# Nanobody design against an annelid PWWP domain

The target is a PWWP domain-containing protein from Annelida, and the sequence used here may be just one domain of it.

Target sequence: MIQTDYQPGDLIFAKVKGHPHWPARINKLPEGALIPKGKYPIFFYGTHETYFLTPKDIFPYHLFKDQYAKPHNRKFFNEGLKEIIENPNVLMLGIVSIFMI

Starting nanobody (VHH): QVQLVESGGGLVQAGGSLRLSCTASGRTFSLYSMAWFRQAPGKERDRVSAINGTGSRTWYHDSVKGRFTISRDNAKNTVYLQMNSLKPEDTAVYYCAALEGGPLLLTGNPDYWGQGTQVTVSS

Folding the sequences together gives this model.
Amino acid sequence: MIQTDYQPGDLIFAKVKGHPHWPARINKLPEGALIPKGKYPIFFYGTHETYFLTPKDIFPYHLFKDQYAKPHNRKFFNEGLKEIIENPNVLMLGIVSIFMI
Amino acid sequence: QVQLVESGGGLVQAGGSLRLSCTASGRTFSLYSMAWFRQAPGKERDRVSAINGTGSRTWYHDSVKGRFTISRDNAKNTVYLQMNSLKPEDTAVYYCAALEGGPLLLTGNPDYWGQGTQVTVSS
Repeated sequence: MIQTDYQPGDLIFAKVKGHPHWPARINKLPEGALIPKGKYPIFFYGTHETYFLTPKDIFPYHLFKDQYAKPHNRKFFNEGLKEIIENPNVLMLGIVSIFMI
Repeated sequence: QVQLVESGGGLVQAGGSLRLSCTASGRTFSLYSMAWFRQAPGKERDRVSAINGTGSRTWYHDSVKGRFTISRDNAKNTVYLQMNSLKPEDTAVYYCAALEGGPLLLTGNPDYWGQGTQVTVSS
């Protein structure tokens, strides 16, 4: 099942070779940012890294959480599982933290 | 396309310190996870340390934990490796590398490499 209508902020699991299905979101990029053809921008919870993935590697969070939201020993993975629940907007463009001074 | 230039290598006695720098040009630096790798003569290139785009997450190889510190200054497009308590086993060419994203801080293959800087630790 491949969804192709993702929007910035959508919660997902992202699959990268050699890693478990990782808690992530569709990233929000500045206007005019270039996105590789056929890909969505991804923000990984836990590591706070970004990537571009095709729809075949993207899994809606709420549909797959019972399957993929299980603790794992990979560094930052469990932090990511907590973050997608407790702070899903972390570092999202247009969100400002007033305590970062 | 990004270009990476390392500096700060040299010869130092065991127990000494060096600070490596890597300056990036081209694209937006803060979008990249950055890493330091090293390659000793006759050995494969090994990951030493890595840092995510904002600097909020770091990783260290067990052999350097407590001795090396990775940091970045995104305003200067620069990543640093502070190397303290150096040992002869730390002798290698050190490479700056950039990873174009992913939760691959530990296992990702870098997209871009610098030319390397020699670090030699004498006994």

The site spans three kinds of structure on the target. Strands supply W22, F44, H48, E49, T50 and Y51, loops supply V16, H19, G46, T47 and R74, and helices supply K75, F76 and E83. Numbering is sequential along each chain and follows no antibody scheme.

None of these binders has been made or tested, so all structures and binding effects are predictions. Each step changes the parent, meaning the best design at that point.

## 1. S33T/G102D

The first changes add a methyl group to the binder's S33 in CDR1 and an acidic side chain to G102 in CDR3. The starting design cannot be placed reliably on the target, so neither residue has known contacts. The variant scores below the parent and is set aside. Its placement is also uncertain, which leaves the loss unexplained.

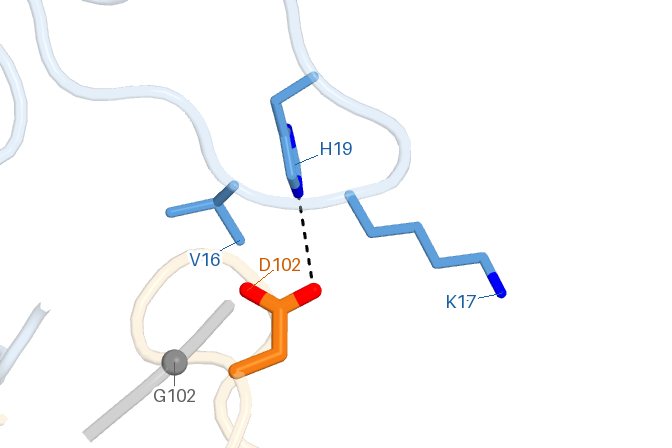
G102D near target V16, K17 and H19, with the old binder laid onto the new pose, the old residue in gray, the new one in orange and the target residues in blue. Dashes in these pictures mark polar contacts in a single prediction; the text counts only contacts that most of the models share.

## 2. G102W/L106E

In CDR3, G102 becomes a bulky tryptophan and L106 an acidic glutamate, again with no parent contacts to compare. Predicted affinity is lower, and the starting design stays. No dependable pose emerges, and the effects of the two changes cannot be separated.

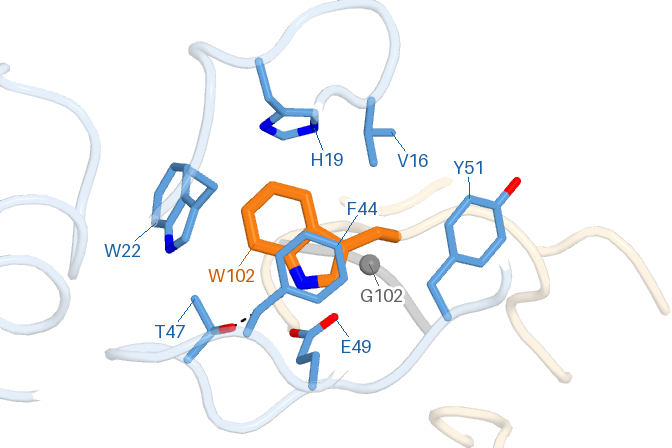
G102W with target V16, H19, W22, F44, T47, E49 and Y51.

## 3. S33N/T54F

This step puts an amide at S33 in CDR1 and an aromatic ring at T54 in CDR2, neither of which has an established partner. The variant scores about level with the parent and is not adopted. The binding mode remains unresolved, so the tie says little about either position.

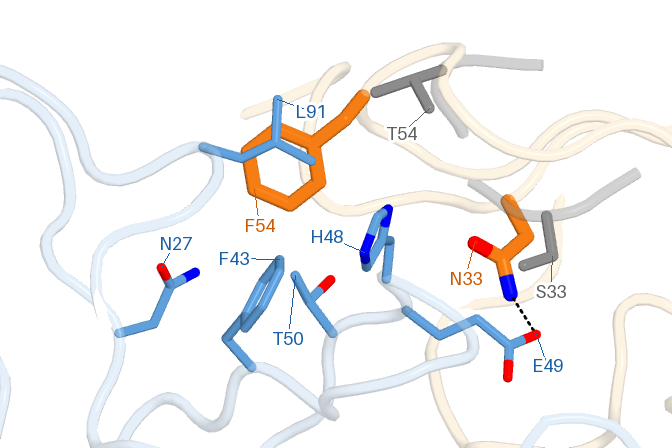
T54F and S33N with target N27, F43, H48, E49, T50 and L91.

## 4. Y32L/L104R

Y32 in CDR1 becomes leucine, and L104 in CDR3 becomes a long, positively charged arginine. What the old residues touch is unknown. The variant comes out far ahead in the prediction and becomes the parent.

The complex now has a well-defined pose. The backbone of binder R104 hydrogen-bonds to target E49, while L32 has no consistent partner on the target. Arginine may suit the neighborhood of an acidic residue, and leucine may help the binder's loops settle. Both ideas are inferences, and neither change can take the credit alone.

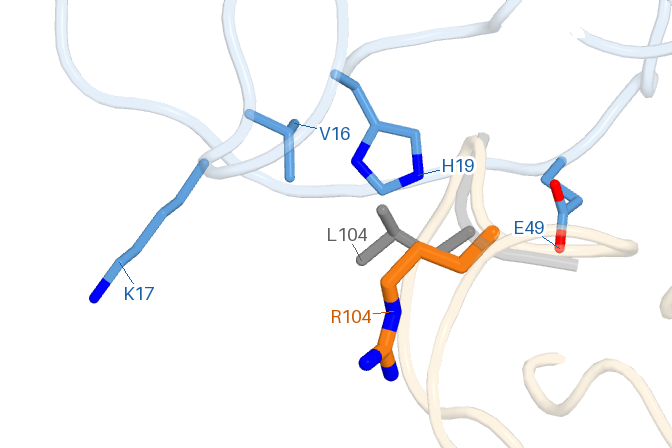
L104R with target V16, K17, H19 and E49.

## 5. L105Y/G108D

Binder L105 rests against target T47 and F76, and its backbone hydrogen-bonds to E49. It becomes tyrosine, while G108, which has no regular target contact, becomes aspartate. Predicted affinity decreases sharply, and both changes are dropped.

Y105 keeps only the contact with F76. Elsewhere, binder R57 loses its contact with target T47 and its salt bridge to E83, and R104 loses its bond to E49. The larger ring may push the interface out of register, though the new charge at 108 could also disturb the loop.

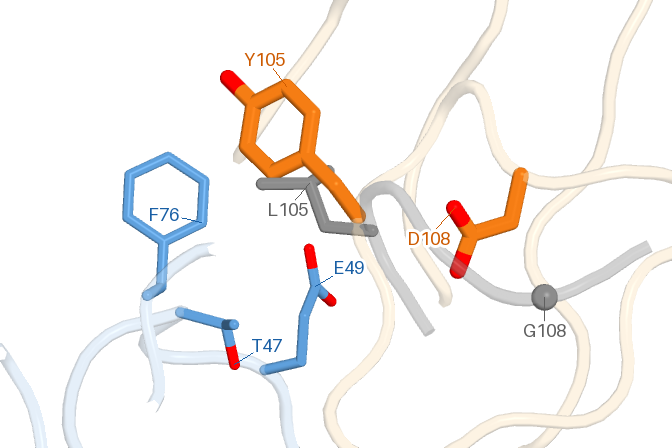
L105Y and G108D with target T47, E49 and F76.

## 6. G102V/R104Y

Valine replaces G102, which shares a backbone-to-backbone hydrogen bond with target T50. Tyrosine replaces R104, whose backbone bonds to target E49. The result is far inferior by the score, so the parent stays.

The variant has no reliable pose. Both changes fall where CDR3 lies along a target strand, and either might upset the backbone geometry that this pairing needs.

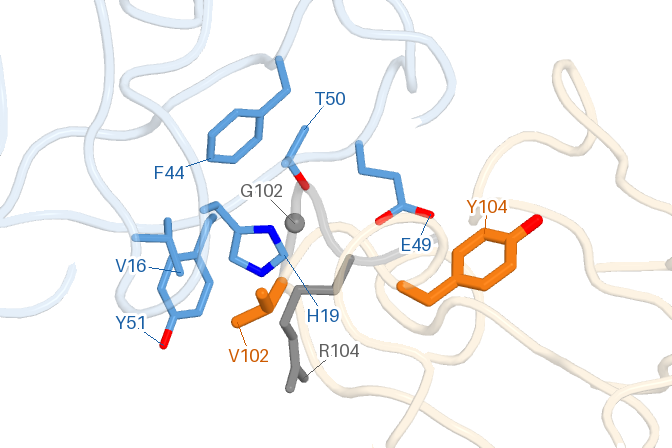
G102V and R104Y with target V16, H19, F44, E49, T50 and Y51.

## 7. S33N/S56T

Two binder serines grow slightly: S33, which hydrogen-bonds to target E49, and S56 in CDR2, which hydrogen-bonds to target H48. The variant scores far below the parent and is discarded.

Both bonds survive. N33 also presses against E49 and T56 reaches target L91, but binder L105 loses touch with F76. The extra bulk may shift the binder away from that ring, although the contacts do not clearly account for so large a loss. Added local contact need not mean a better interface.

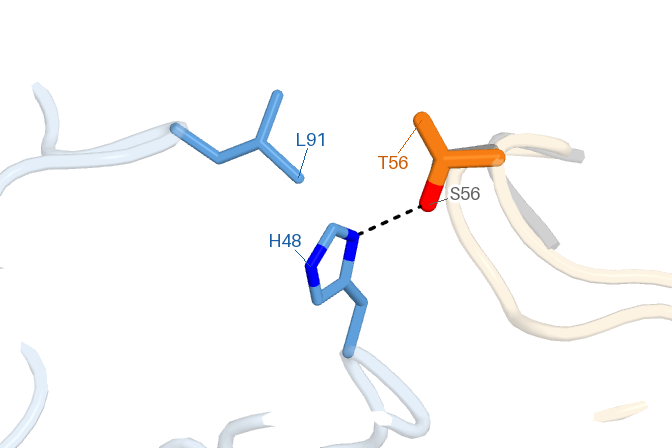
S56T with target H48 and L91.

## 8. R104T

R104 alone changes, to a short, branched threonine. Its contact in the parent is the backbone hydrogen bond to target E49. Predicted affinity is much lower, and arginine is retained.

The binder can no longer be placed with confidence. The side chain at 104 therefore matters even though the bond comes from the backbone. Arginine may favor the required loop shape or contribute a helpful positive charge, which would also fit the poorer designs carrying leucine or tyrosine here.

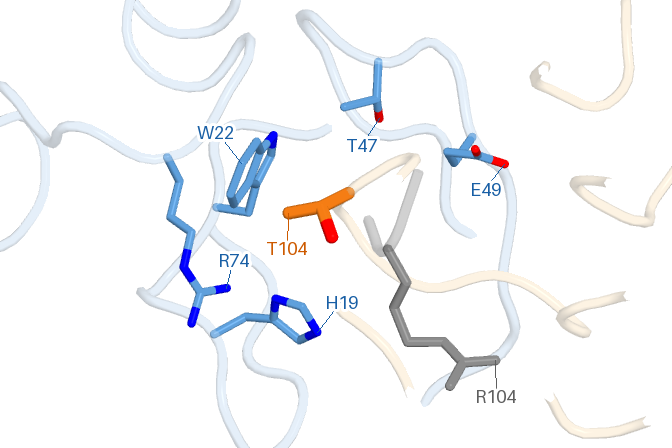
R104T with target H19, W22, T47, E49 and R74.

## 9. G101S/G102A

Adjacent CDR3 glycines each gain a small side chain. G101 only grazes target E49, T50 and Y51, while G102 pairs with the backbone of T50. This variant falls far behind in the prediction and is not kept.

Its pose is uncertain. Glycine fits tight spaces and adopts backbone angles that other residues resist, so even serine or alanine could be too much in this stretch.

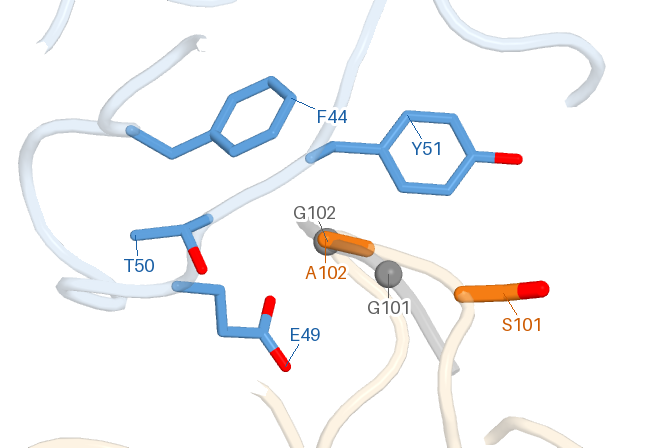
G102A and G101S with target F44, E49, T50 and Y51.

## 10. G102D/T107G

Aspartate replaces G102, the backbone partner of target T50. Glycine replaces T107, which hydrogen-bonds to target H19 and leans on R74. Predicted affinity decreases steeply, leaving the parent in place.

There is no trustworthy pose to inspect. An aspartate at 102 could crowd the strand or repel target E49, and removing the side chain at 107 could loosen the loop.

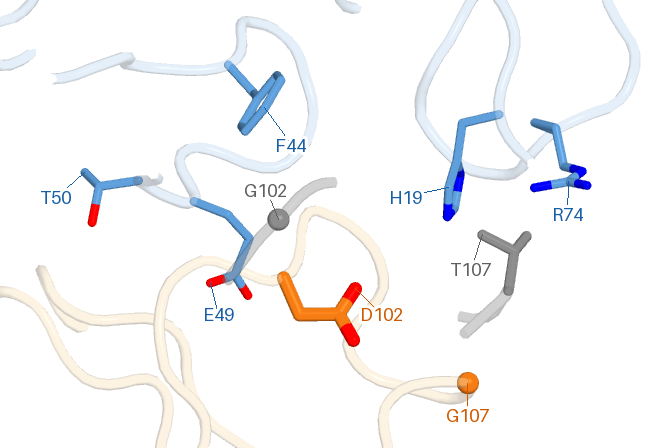
G102D and T107G with target H19, F44, E49, T50 and R74.

## 11. G102T

Here G102, with its backbone bond to target T50, becomes threonine and nothing else changes. The variant scores far below the parent, so glycine stays.

This one change is enough to lose the defined pose. Designs with aspartate, tryptophan, valine or alanine here also score below their parents, though each has a second change. The simplest inference is that position 102 needs the small size or backbone freedom of glycine.

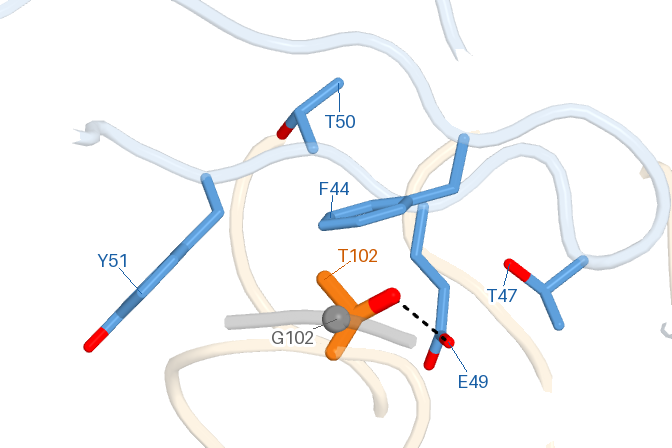
G102T with target F44, T47, E49, T50 and Y51.

## 12. L99I

L99, near the start of CDR3, makes no lasting contact with the target and is changed to its isomer, isoleucine. Predicted affinity increases, and L99I joins Y32L/L104R in the parent.

I99 does not engage the target either, so the contacts do not explain the gain. Branching closer to the backbone may help support the loop in its bound shape.

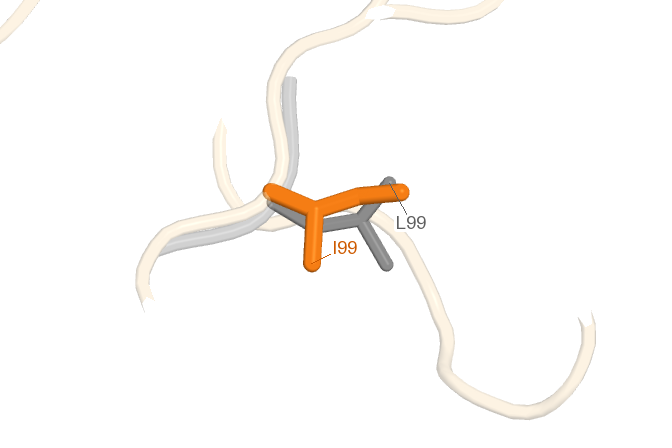
L99I, with no target residue close enough to be drawn.

## 13. G101S/L105F

Serine replaces G101, which brushes target E49, T50 and Y51. Phenylalanine replaces L105, which sits against T47 and F76 and bonds through its backbone to E49. By the score the pair is far inferior, and neither change is carried forward.

The pose becomes indeterminate. Lost flexibility at 101 and added bulk at 105 are both plausible causes, and this step cannot distinguish them.

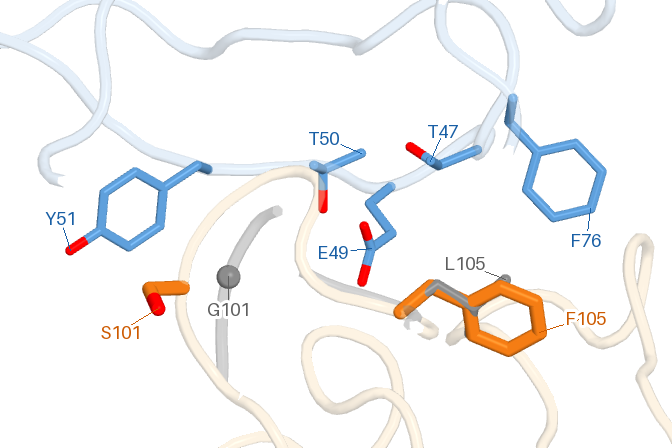
L105F and G101S with target T47, E49, T50, Y51 and F76.

## 14. G102T/T107G

The binder's G102 and T107 exchange residue types. In the parent, the first bonds to the backbone of target T50 and the second contacts H19 and R74. The variant comes out far behind in the prediction and is dropped.

No clear binding mode remains. G102T already causes a large loss by itself in step 11, so this result reveals little about T107G except that it offers no rescue.

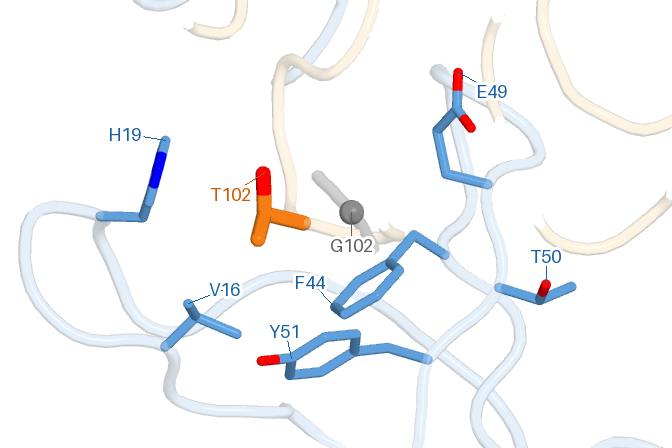
G102T with target V16, H19, F44, E49, T50 and Y51.

## 15. L105I/L106D

Neighboring binder leucines become isoleucine and aspartate. L105 contacts target T47, E49 and F76, and L106 lies against K75 and F76. Predicted affinity is far lower, and the parent is unchanged.

The new contacts cannot be assigned reliably. Both leucines cover F76, so reshaping one while making the other short and charged may leave that ring poorly covered.

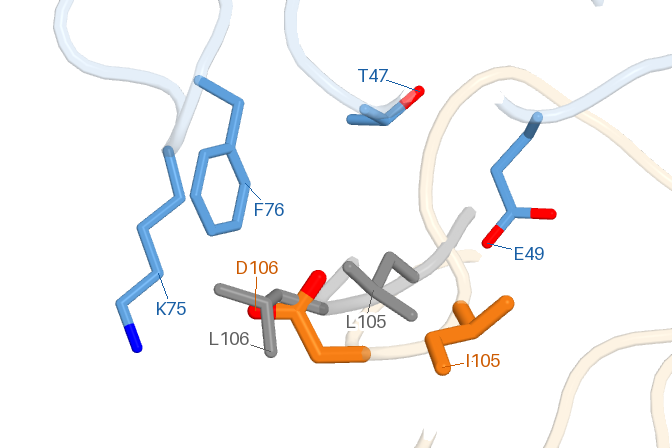
L105I and L106D with target T47, E49, K75 and F76.

## 16. L105F/T107S

Phenylalanine again replaces L105 beside target T47, E49 and F76. T107, which bonds to target H19 and touches R74, is trimmed to serine. The variant scores below the parent and is set aside.

F105 keeps the backbone bond to E49 and fits against T47, E49 and F76. S107 loses the H19 bond and only skims R74 and K75. Binder L31 gains contact with target T50, while R57 loses contact with T47. The cost may come from the weaker hold at 107 or from adjustment around the ring. Since phenylalanine can fit here, G101S becomes the likelier cause of the larger loss in step 13.

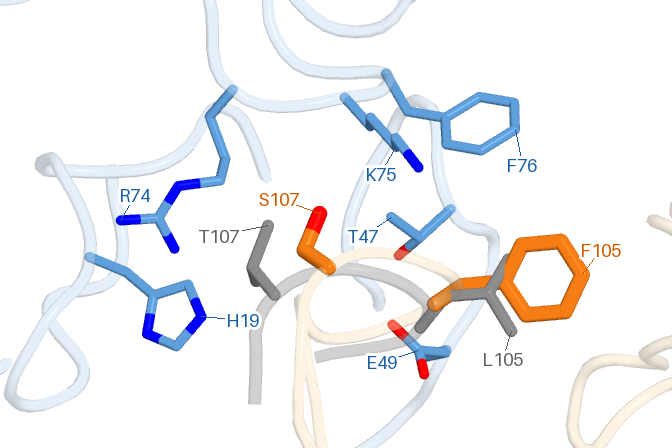
L105F and T107S with target H19, T47, E49, R74, K75 and F76.

## 17. S56H/L106E

Histidine replaces S56, a hydrogen-bond partner of target H48. Glutamate replaces L106, which rests on target K75 and F76. The variant is superior by the score and becomes the parent.

E106 lies along target R74 and hydrogen-bonds to the backbone of K75, whereas H56 has no persistent target contact. Binder W59 now meets F76 and L105 presses against E49, although T107 loses its bond to H19. Glutamate plausibly suits this basic patch, with more reach than the aspartate of step 15. Its contribution is not isolated from that of S56H, however, and L106E also appears in the loss at step 2, where it accompanies G102W on a different parent.

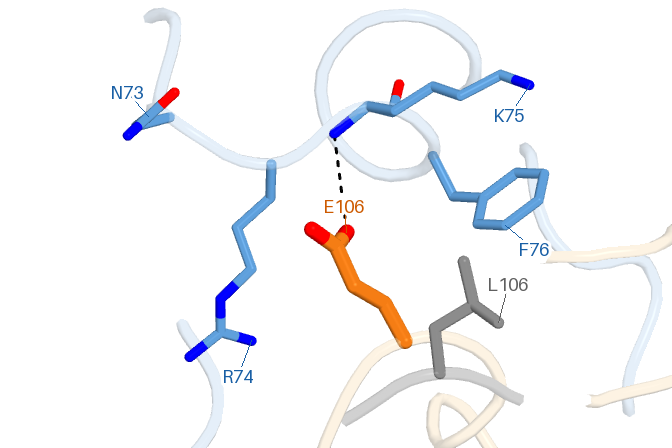
L106E with target N73, R74, K75 and F76.

## 18. G101S

G101, which in this parent lightly touches target T50 and Y51, changes to serine on its own. Predicted affinity decreases greatly, and glycine is kept.

The pose is no longer well defined, as in steps 9 and 13, which share this change. Since G101 makes so little contact, its value probably lies in letting CDR3 bend or pass close to the strand.

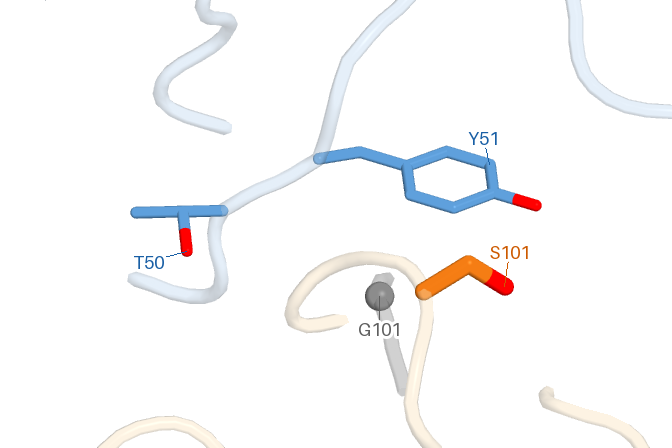
G101S with target T50 and Y51, the variant laid onto the earlier design's pose.

## The final design

The best design is the one from step 17, carrying Y32L/S56H/L99I/L104R/L106E. Its predicted affinity is far higher than that of the start, and its interface is modelled with confidence.

Final sequence: QVQLVESGGGLVQAGGSLRLSCTASGRTFSLLSMAWFRQAPGKERDRVSAINGTGHRTWYHDSVKGRFTISRDNAKNTVYLQMNSLKPEDTAVYYCAAIEGGPRLETGNPDYWGQGTQVTVSS

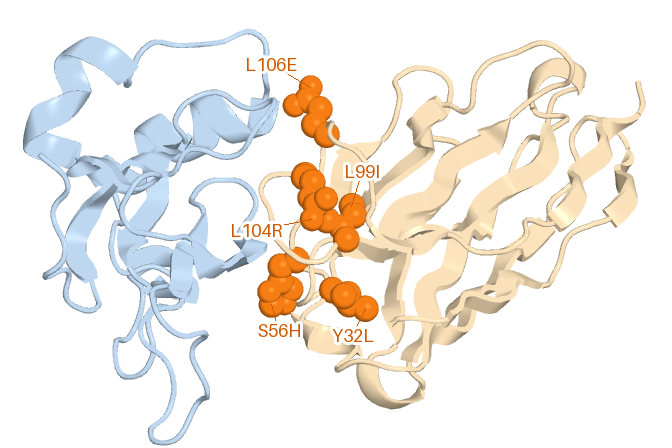
The whole final complex, with the target in pale blue, the binder in pale orange and the side chains that differ from the start as orange spheres.

## What this target wants from a binder

The predictions favor a CDR3 that runs closely along the target strand at E49 and T50. Binder G102 pairs with the backbone of T50, and the backbones of R104 and L105 bond to E49. Between them, P103 nestles among target V16, H19, W22 and F44 and makes a backbone hydrogen bond to H19. Its compact, nonpolar ring appears well matched to this largely aromatic pocket, though no step varies it. Glycine is favored at 101 and 102 and arginine at 104, each supported by a single change that sharply lowers predicted affinity.

Further along the binder, leucine is the preferred residue at 105, against target T47, E49 and F76. Glutamate at 106 and threonine at 107 suit the basic patch around target R74, although the evidence for all three positions comes from paired changes. Isoleucine at 99 helps without a direct contact, while L32 and H56 have no separately established benefit.

The other loops complete the modelled interface. Binder S33 hydrogen-bonds to target E49, N52 bonds to the backbone of T47, and the aromatic W59 covers F76. The long, basic R57 lies over T47 and H48, bonds to H48 and the backbone of G46, and forms a salt bridge with E83. N52, R57 and W59 are never varied, so their roles rest on the structure alone.

The predictions argue most clearly against adding side chains at binder positions 101 and 102 or replacing R104 with threonine. They also counsel caution with aromatic residues at 105, smaller residues at 107, and the pairs L105I/L106D and S33N/S56T.